# Varying a nanobody against a Thermococcus PIN protein

The target is a putative PIN-family toxin from a *Thermococcus* toxin-antitoxin system, possibly a single domain of it: MKVVLDTNVVLGALIKPNGLASLLVRALDRERLVNYTSEDALTELSLKVAILQENERLSPTWKKTLAHFIAASEIVSPLHRFEICRDADDDKWLEIAYEAKADFILTWDRIFWI

The starting binder is a nanobody (VHH): QVQLVESGGGSVQAGGSLRLSCAASGNTDDLNNMGWFRQGPGKEREGVASITLILGRTYYTDSVKGRFTISQDNAKNTIYLQMNSLKPEDTAMYFCAGSDRFVEVMLRVNAYAYWGRGTQVTVSS

Co-folded model of the target and the binder:
Amino acid sequence: MKVVLDTNVVLGALIKPNGLASLLVRALDRERLVNYTSEDALTELSLKVAILQENERLSPTWKKTLAHFIAASEIVSPLHRFEICRDADDDKWLEIAYEAKADFILTWDRIFWI
Amino acid sequence: QVQLVESGGGSVQAGGSLRLSCAASGNTDDLNNMGWFRQGPGKEREGVASITLILGRTYYTDSVKGRFTISQDNAKNTIYLQMNSLKPEDTAMYFCAGSDRFVEVMLRVNAYAYWGRGTQVTVSS
Repeated sequence: MKVVLDTNVVLGALIKPNGLASLLVRALDRERLVNYTSEDALTELSLKVAILQENERLSPTWKKTLAHFIAASEIVSPLHRFEICRDADDDKWLEIAYEAKADFILTWDRIFWI
Repeated sequence: QVQLVESGGGSVQAGGSLRLSCAASGNTDDLNNMGWFRQGPGKEREGVASITLILGRTYYTDSVKGRFTISQDNAKNTIYLQMNSLKPEDTAMYFCAGSDRFVEVMLRVNAYAYWGRGTQVTVSS
């Protein structure tokens, strides 16, 4: 199964160690439930994690959770650029999902089947 | 407190290879960036290569791209610098450095708080 977790889902897993997002990240596995990401998505993630670290909002287990997320993820370089979403920042999730042939995009408010 | 110990320095002919190692000990859970810096005779300390330990992103100064490779072994809290196609200009004291900042500090000397004592690399013609 191939999924794309948006940045806010991953950040939620780093803030609340026993929440739904943390459970999803721990369930990632390179053989059964593979996450796909991009360099642009990782850049966004790293900037927001640094802000959370500065503000002391990260859980005590955040580094372990993030390390697992990275280990269970594949990096793609999307060849197509979309201008579909109201928020242009969200087009990158569709671009990653298209490149990876992902089954789902997971966000806080919905799951997108592809 | 984090301690950094370099090894693998030495003398080599131009065109040769060396592999530097830097082992971290102490409060290593605080480290988020590590890197290699060098200082030649009469020169300022300059960044060579760095890595973000969780994301695995790497940065290189232009003069070493394609010749040097930084890597990590998280189980050993160790980073490496594989130096290939060495030139006399690569002769310097090489220092391992560490930062507790999660933000990508790249090759910015002032962003690194922990330093090793250095290992000498000498490349002869």

The site is a helical surface spanning roughly target L42 to I70, with E39 nearby, and the binder meets it with all three CDR loops. Residues are numbered sequentially along each chain, without an antibody numbering scheme.

Every structure and binding effect here is computed, and none is measured. Each variant is built on and compared with the reference, the best design up to that point.

## 1. I54F and L55Y

In the binder's CDR2, I54 rests against target W62, K63 and L66, and L55 against target I70. Is predicted binding stronger or weaker with both made aromatic?

Prediction: Much weaker. The variant has no reliable placement on the target. The rings may crowd the helices, though the pair cannot show which swap matters.

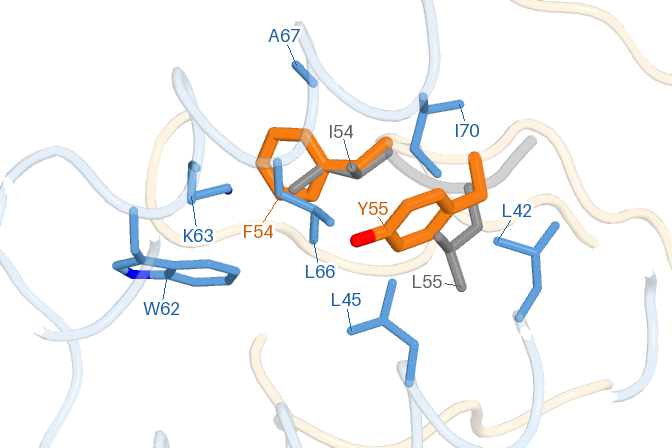
I54F and L55Y overlaid on the reference pose near target W62, K63, L66 and I70, with old side chains gray, new ones orange and target residues blue. Here and below, any dashes link polar atoms that lie close in one sampled model; the text counts only contacts that most of the models share.

## 2. L55Y

Here only the binder leucine touching target I70 becomes tyrosine. Would this variant be preferred over the reference?

Prediction: No, the reference binds far better. No convincing complex emerges, so L55Y is enough to cause a large loss. A long, rigid ring probably fits poorly where leucine sits.

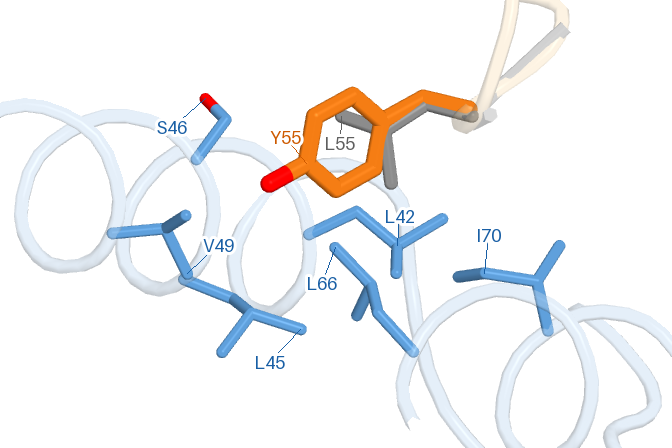
L55Y with target L42, L45, L66 and I70.

## 3. F102M

Binder F102, in CDR3, nestles among target S46, V49, A50, W62 and L66, while its backbone hydrogen-bonds to Q53. Is methionine likely to make the binder stickier?

Prediction: No, likely far less sticky. The binding geometry becomes uncertain. Methionine is hydrophobic too, but its flexible chain probably cannot replace a broad, flat ring.

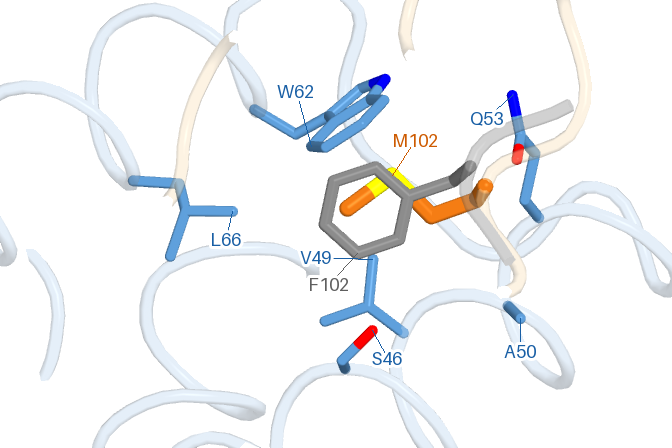
F102M among target V49, A50, W62 and L66.

## 4. L55Y and E104Y

Two binder residues become tyrosine: L55, which touches target I70, and CDR3's E104, which only grazes target S46. Does this raise predicted binding?

Prediction: It doesn't; it lowers it sharply. The variant lacks a dependable pose. Since L55Y does that alone, we learn little about E104Y.

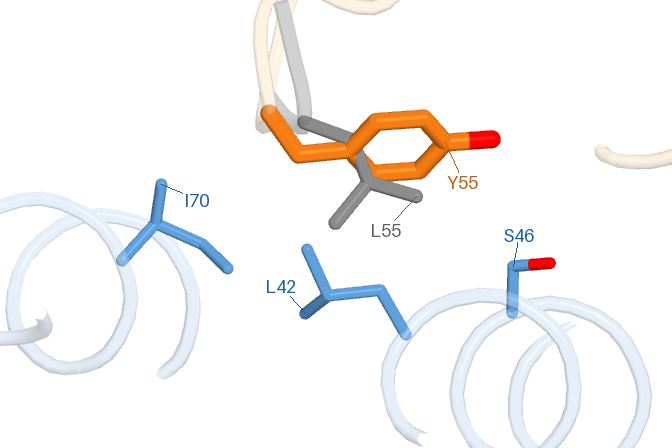
L55Y overlaid on the reference pose beside target L42, S46 and I70.

## 5. L55Q

Glutamine offers a polar side chain of similar size in place of binder L55, against target I70. Does the variant retain, exceed or fall short of the reference's modelled binding?

Prediction: It falls far short, with no trustworthy placement. Taken with tyrosine, this suggests the position needs both compactness and a nonpolar surface.

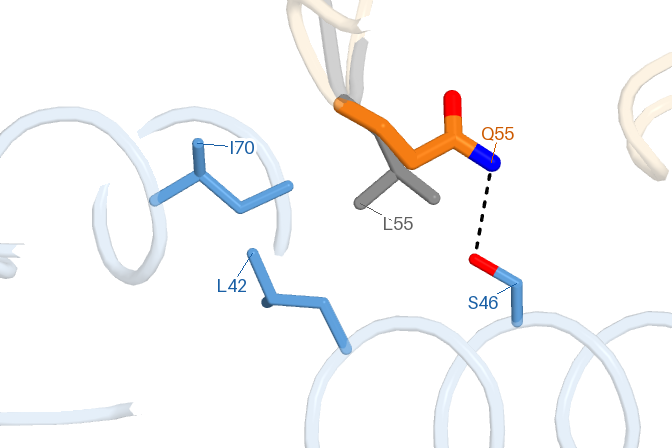
L55Q near target L42, S46 and I70.

## 6. F102Q

This swap puts an amide where the binder's ring meets target V49, A50, W62 and L66. What is the expected binding outcome?

Prediction: Probably greatly diminished binding. The complex is poorly defined. Like methionine, glutamine lacks the ring, and it also brings polar atoms into a largely greasy patch.

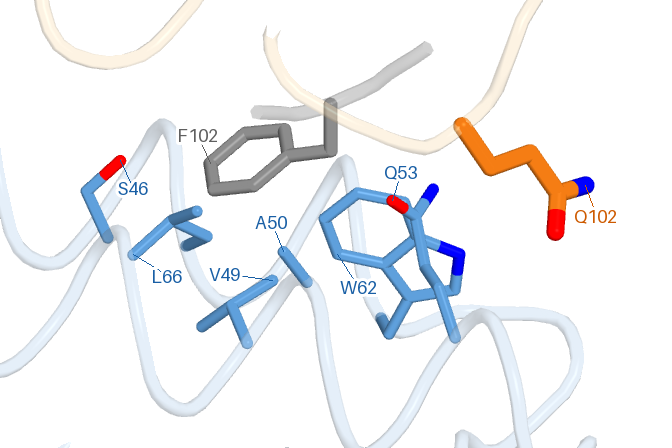
F102Q among target V49, A50, W62 and L66.

## 7. N32D and F102S

Binder N32, in CDR1, hydrogen-bonds to target K63, and binder F102 covers the patch around target W62. With aspartate and serine there, is predicted binding stronger or weaker?

Prediction: Much weaker, with no settled pose. Aspartate could in principle pair with the lysine, but serine would leave the patch mostly bare. Losing the ring is a plausible cause, though neither swap is isolated.

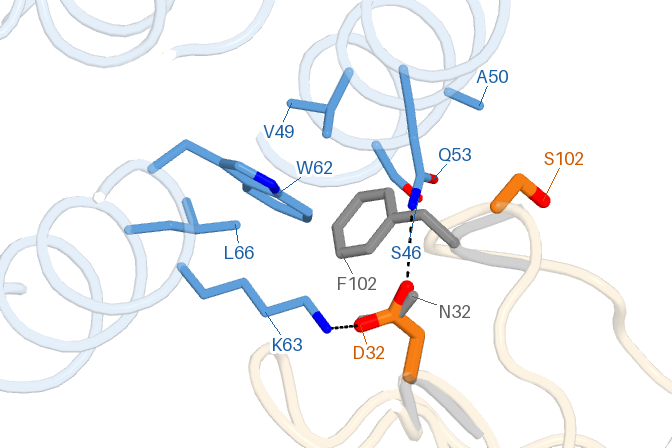
F102S and N32D with target V49, W62, K63 and L66.

## 8. D29E and R57K

Both swaps preserve charge. Binder D29, in CDR1, hydrogen-bonds through its backbone to target K63. Binder R57, in CDR2, forms a salt bridge with target E39, hydrogen-bonds to E39's backbone and to T43, and leans on L42 and T43. Would this variant be preferred?

Prediction: No, the reference binds better. The variant cannot be placed with confidence. Keeping the charges appears insufficient, and either change in shape could be responsible.

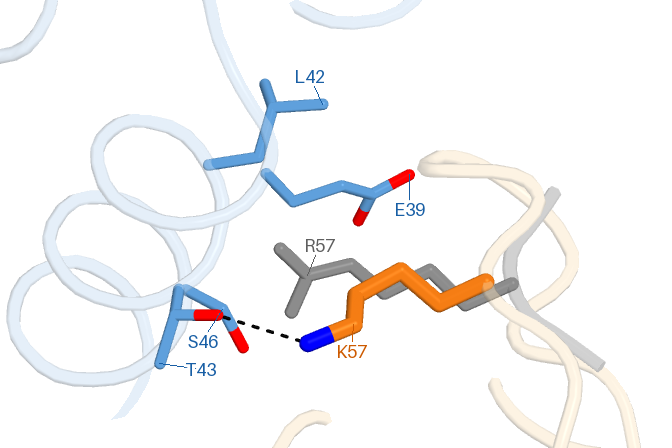
R57K beside target E39, L42 and T43.

## 9. R57V and E104I

Two charged binder residues turn hydrophobic: R57, with its bonds to target E39 and T43, and E104, which skims target S46. Is the binder likely to be stickier?

Prediction: Yes, likely stickier. This variant becomes the reference, carrying both swaps forward.

Binder V57 lies against target L42, T43 and S46, and binder I104 against target A50. Elsewhere, binder L55 gains contact with target L45 and L66, and binder R101 with target Q53. Closer nonpolar packing may outweigh the lost salt bridge, but the credit belongs to the pair.

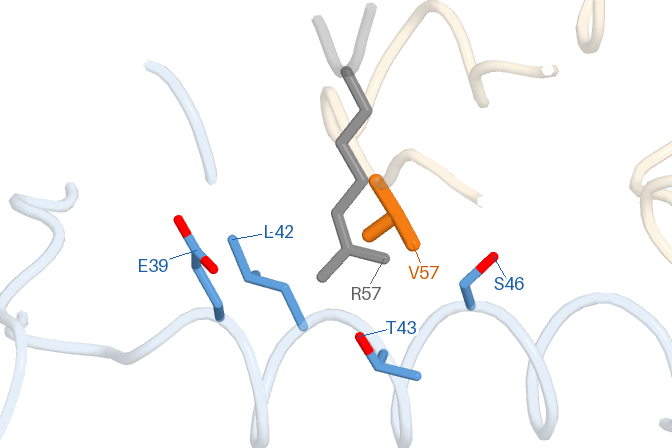
R57V with target E39, L42, T43 and S46.

## 10. N32V

Valine replaces the binder asparagine that hydrogen-bonds to target K63. Does that raise predicted binding?

Prediction: It doesn't; it lowers it. Binder V32 only brushes target W62 and K63. A new hydrogen bond from binder T52 to target S46 apparently cannot make up for the one valine is unable to form.

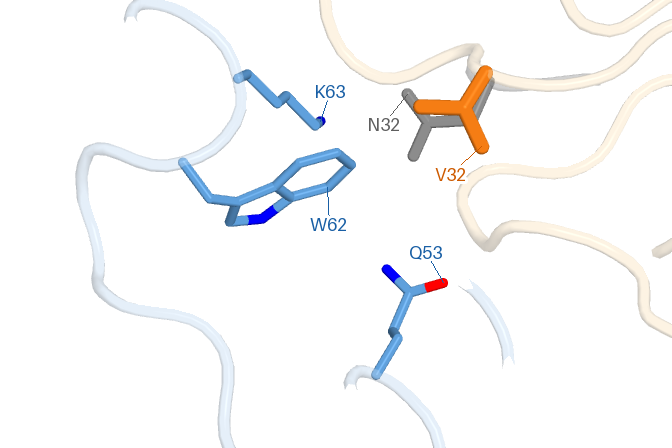
N32V near target Q53, W62 and K63.

## 11. R101H

Binder R101, in CDR3, lies along target Q53 and hydrogen-bonds to its backbone. With histidine there, is modelled binding retained, exceeded or reduced?

Prediction: It is greatly reduced, and no clear pose remains. The shorter histidine may be unable to reproduce arginine's reach and hydrogen bonding.

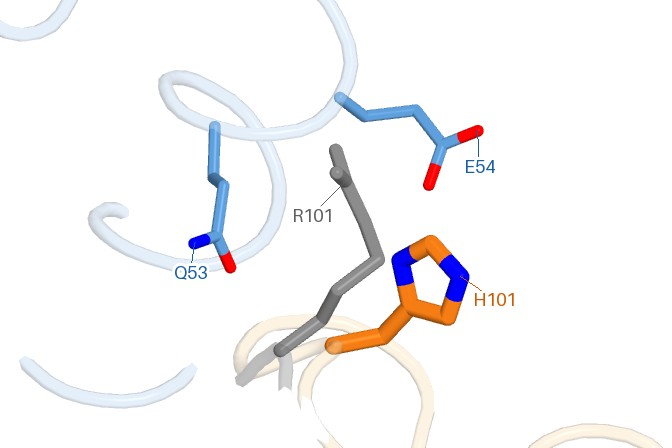
R101H overlaid on the reference pose beside target Q53 and E54.

## 12. M106P

Binder M106 sits in CDR3 without any consistent target contact. What is the expected binding outcome of proline here?

Prediction: Probably improved binding. M106P joins R57V and E104I in the new reference.

Proline makes no lasting contact either, so the contacts don't explain the gain. Its constrained backbone might help hold CDR3 in a suitable shape.

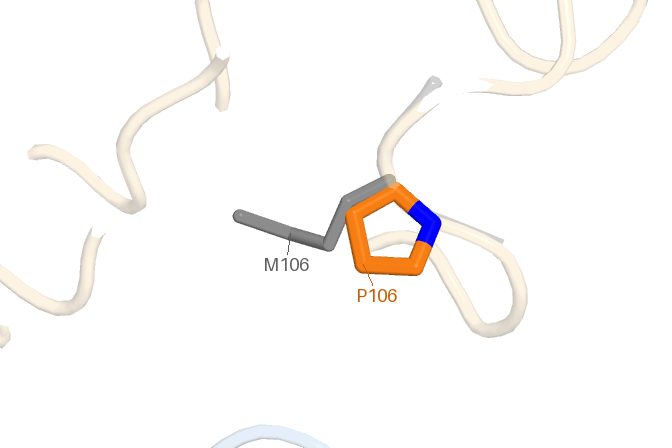
M106P, with no target residue close enough to draw.

## 13. N32D and T52N

Binder N32 hydrogen-bonds to target K63, while binder T52, in CDR2, lightly touches target S46. After both swaps, is predicted binding stronger or weaker?

Prediction: Much weaker, with no credible placement. Both variants containing N32D fare badly, but each includes another swap, so aspartate's own effect remains unknown.

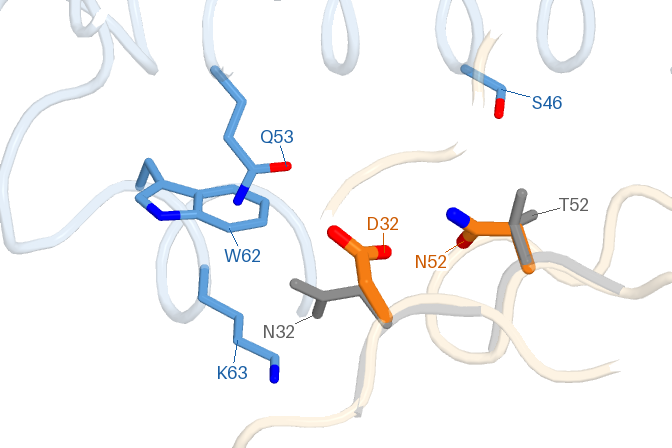
N32D and T52N overlaid on the reference pose near target S46, W62 and K63.

## 14. V57I and R101K

In the reference, binder V57 contacts target L42 and T43, and binder R101 both touches and hydrogen-bonds to target Q53. Would these conservative swaps be preferred?

Prediction: No, the reference binds better. Binder I57 keeps only target L42, and binder K101 touches Q53 without the hydrogen bond. Binder L55 also loses target L45, although binder T52 gains a hydrogen bond to target S46. Either swap could account for the decline.

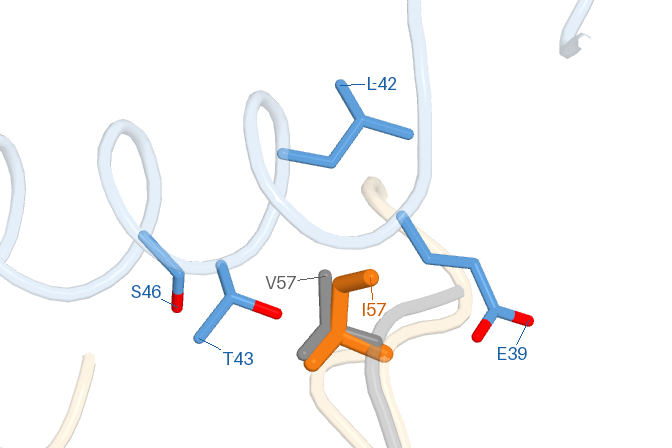
V57I near target L42, T43 and S46.

## 15. R101V

A small branched side chain replaces the binder arginine bonded to target Q53's backbone. Is the binder likely to be stickier?

Prediction: No, likely less sticky. Valine still touches Q53 but forms no hydrogen bond. Alongside histidine and lysine, it suggests that arginine's long, hydrogen-bonding side chain particularly suits this spot.

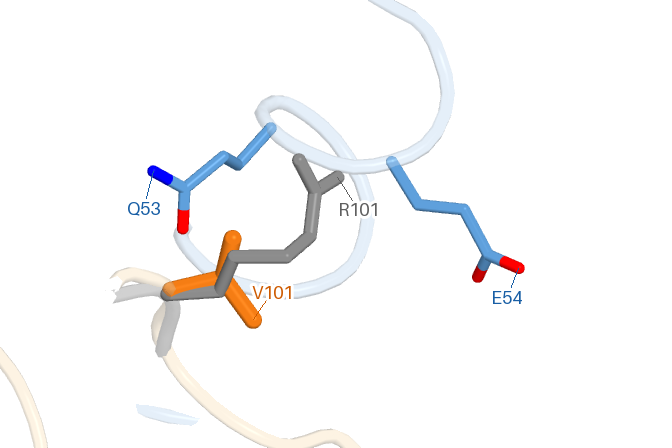
R101V beside target Q53 and E54.

## 16. V103P

Binder V103, in CDR3, makes only glancing contact with target A50. Does proline raise predicted binding?

Prediction: It doesn't; binding is about flat. The reference stays as it is.

Proline grazes target S46, L47 and A50. Binder N32 gains contact with target W62 and binder V57 with target S46, while binder L31 loses its backbone hydrogen bond to target K63. These changes may roughly cancel.

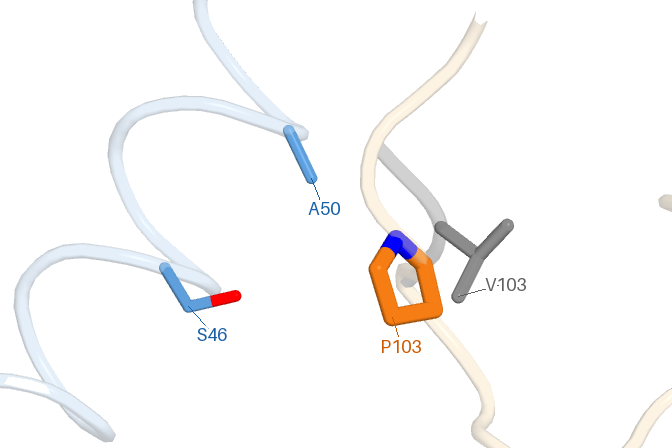
V103P near target S46 and A50.

## 17. S99V

Binder S99, in CDR3, has no regular contact with the target. With valine there, does the variant retain, exceed or fall short of the reference's modelled binding?

Prediction: It falls short. Valine also stays off the target, yet two hydrogen bonds disappear: binder L31 to target K63, and binder R101 to target Q53. Binder I54 does gain contact with target W62. The swap may act indirectly by shifting the loops.

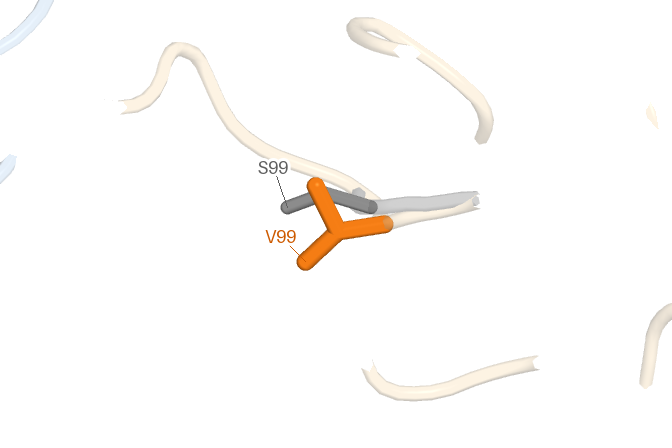
S99V, with no target residue near enough to show.

## 18. L55W and D100H

Binder L55 now sits among target L45, S46, L66 and I70, while binder D100, in CDR3, just brushes target Q53. What binding outcome is expected from these swaps?

Prediction: Probably greatly diminished binding. The variant has no dependable pose. Crowding by tryptophan would fit the tyrosine result, but D100H may contribute.

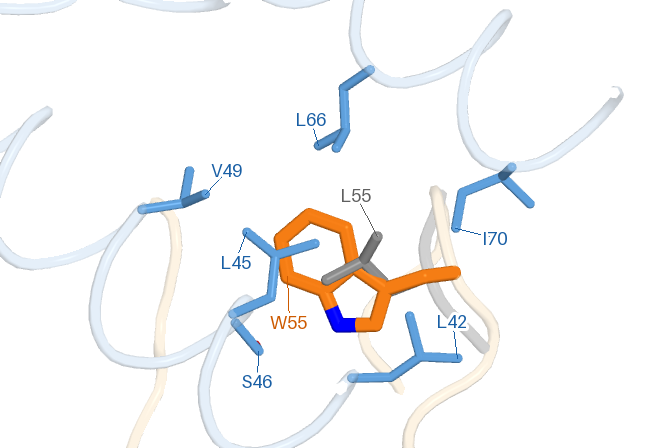
L55W overlaid on the reference pose among target L45, S46, L66 and I70.

## The resulting design

The best design overall is variant 12, carrying R57V, E104I and M106P: QVQLVESGGGSVQAGGSLRLSCAASGNTDDLNNMGWFRQGPGKEREGVASITLILGVTYYTDSVKGRFTISQDNAKNTIYLQMNSLKPEDTAMYFCAGSDRFVIVPLRVNAYAYWGRGTQVTVSS

It is predicted to bind far better than the starting nanobody, with moderate confidence in the modelled interface.

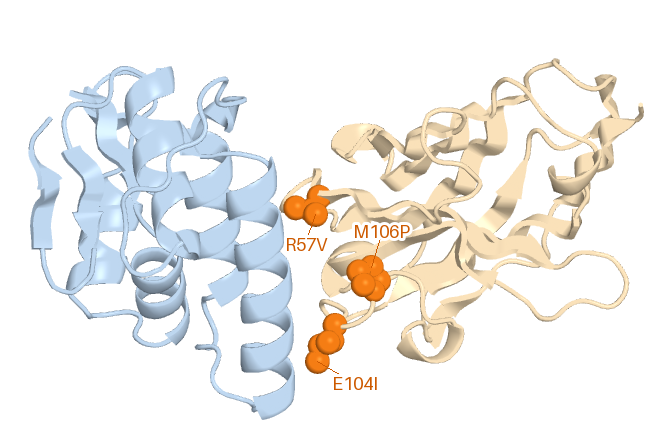
The final complex, with the target pale blue, the binder pale orange and side chains that differ from the start as orange spheres.

## What the predictions favor

The predictions favor a closely fitted hydrophobic center. Binder F102 supplies an aromatic ring against target V49, A50, W62 and L66, and binder L55 a compact nonpolar side chain against target L45, L66 and I70. Beside them, binder I54 rests on target K63 and L66. Binder V57 and I104, supported only as a pair, extend the packing to target L42 and T43 and to A50 and I51, even at the cost of a salt bridge.

Around that center, the models favor specific hydrogen bonds. Target K63 engages binder N32 and the backbones of binder D29 and L31, while target Q53 engages binder R101 and the backbone of binder F102. Away from the target, proline is preferred at binder 106 and serine over valine at 99, perhaps for loop shape.

The changes to avoid, on these predictions, are bulky or polar replacements for binder L55, removing the ring of F102, and giving up the hydrogen bonds of N32 or R101.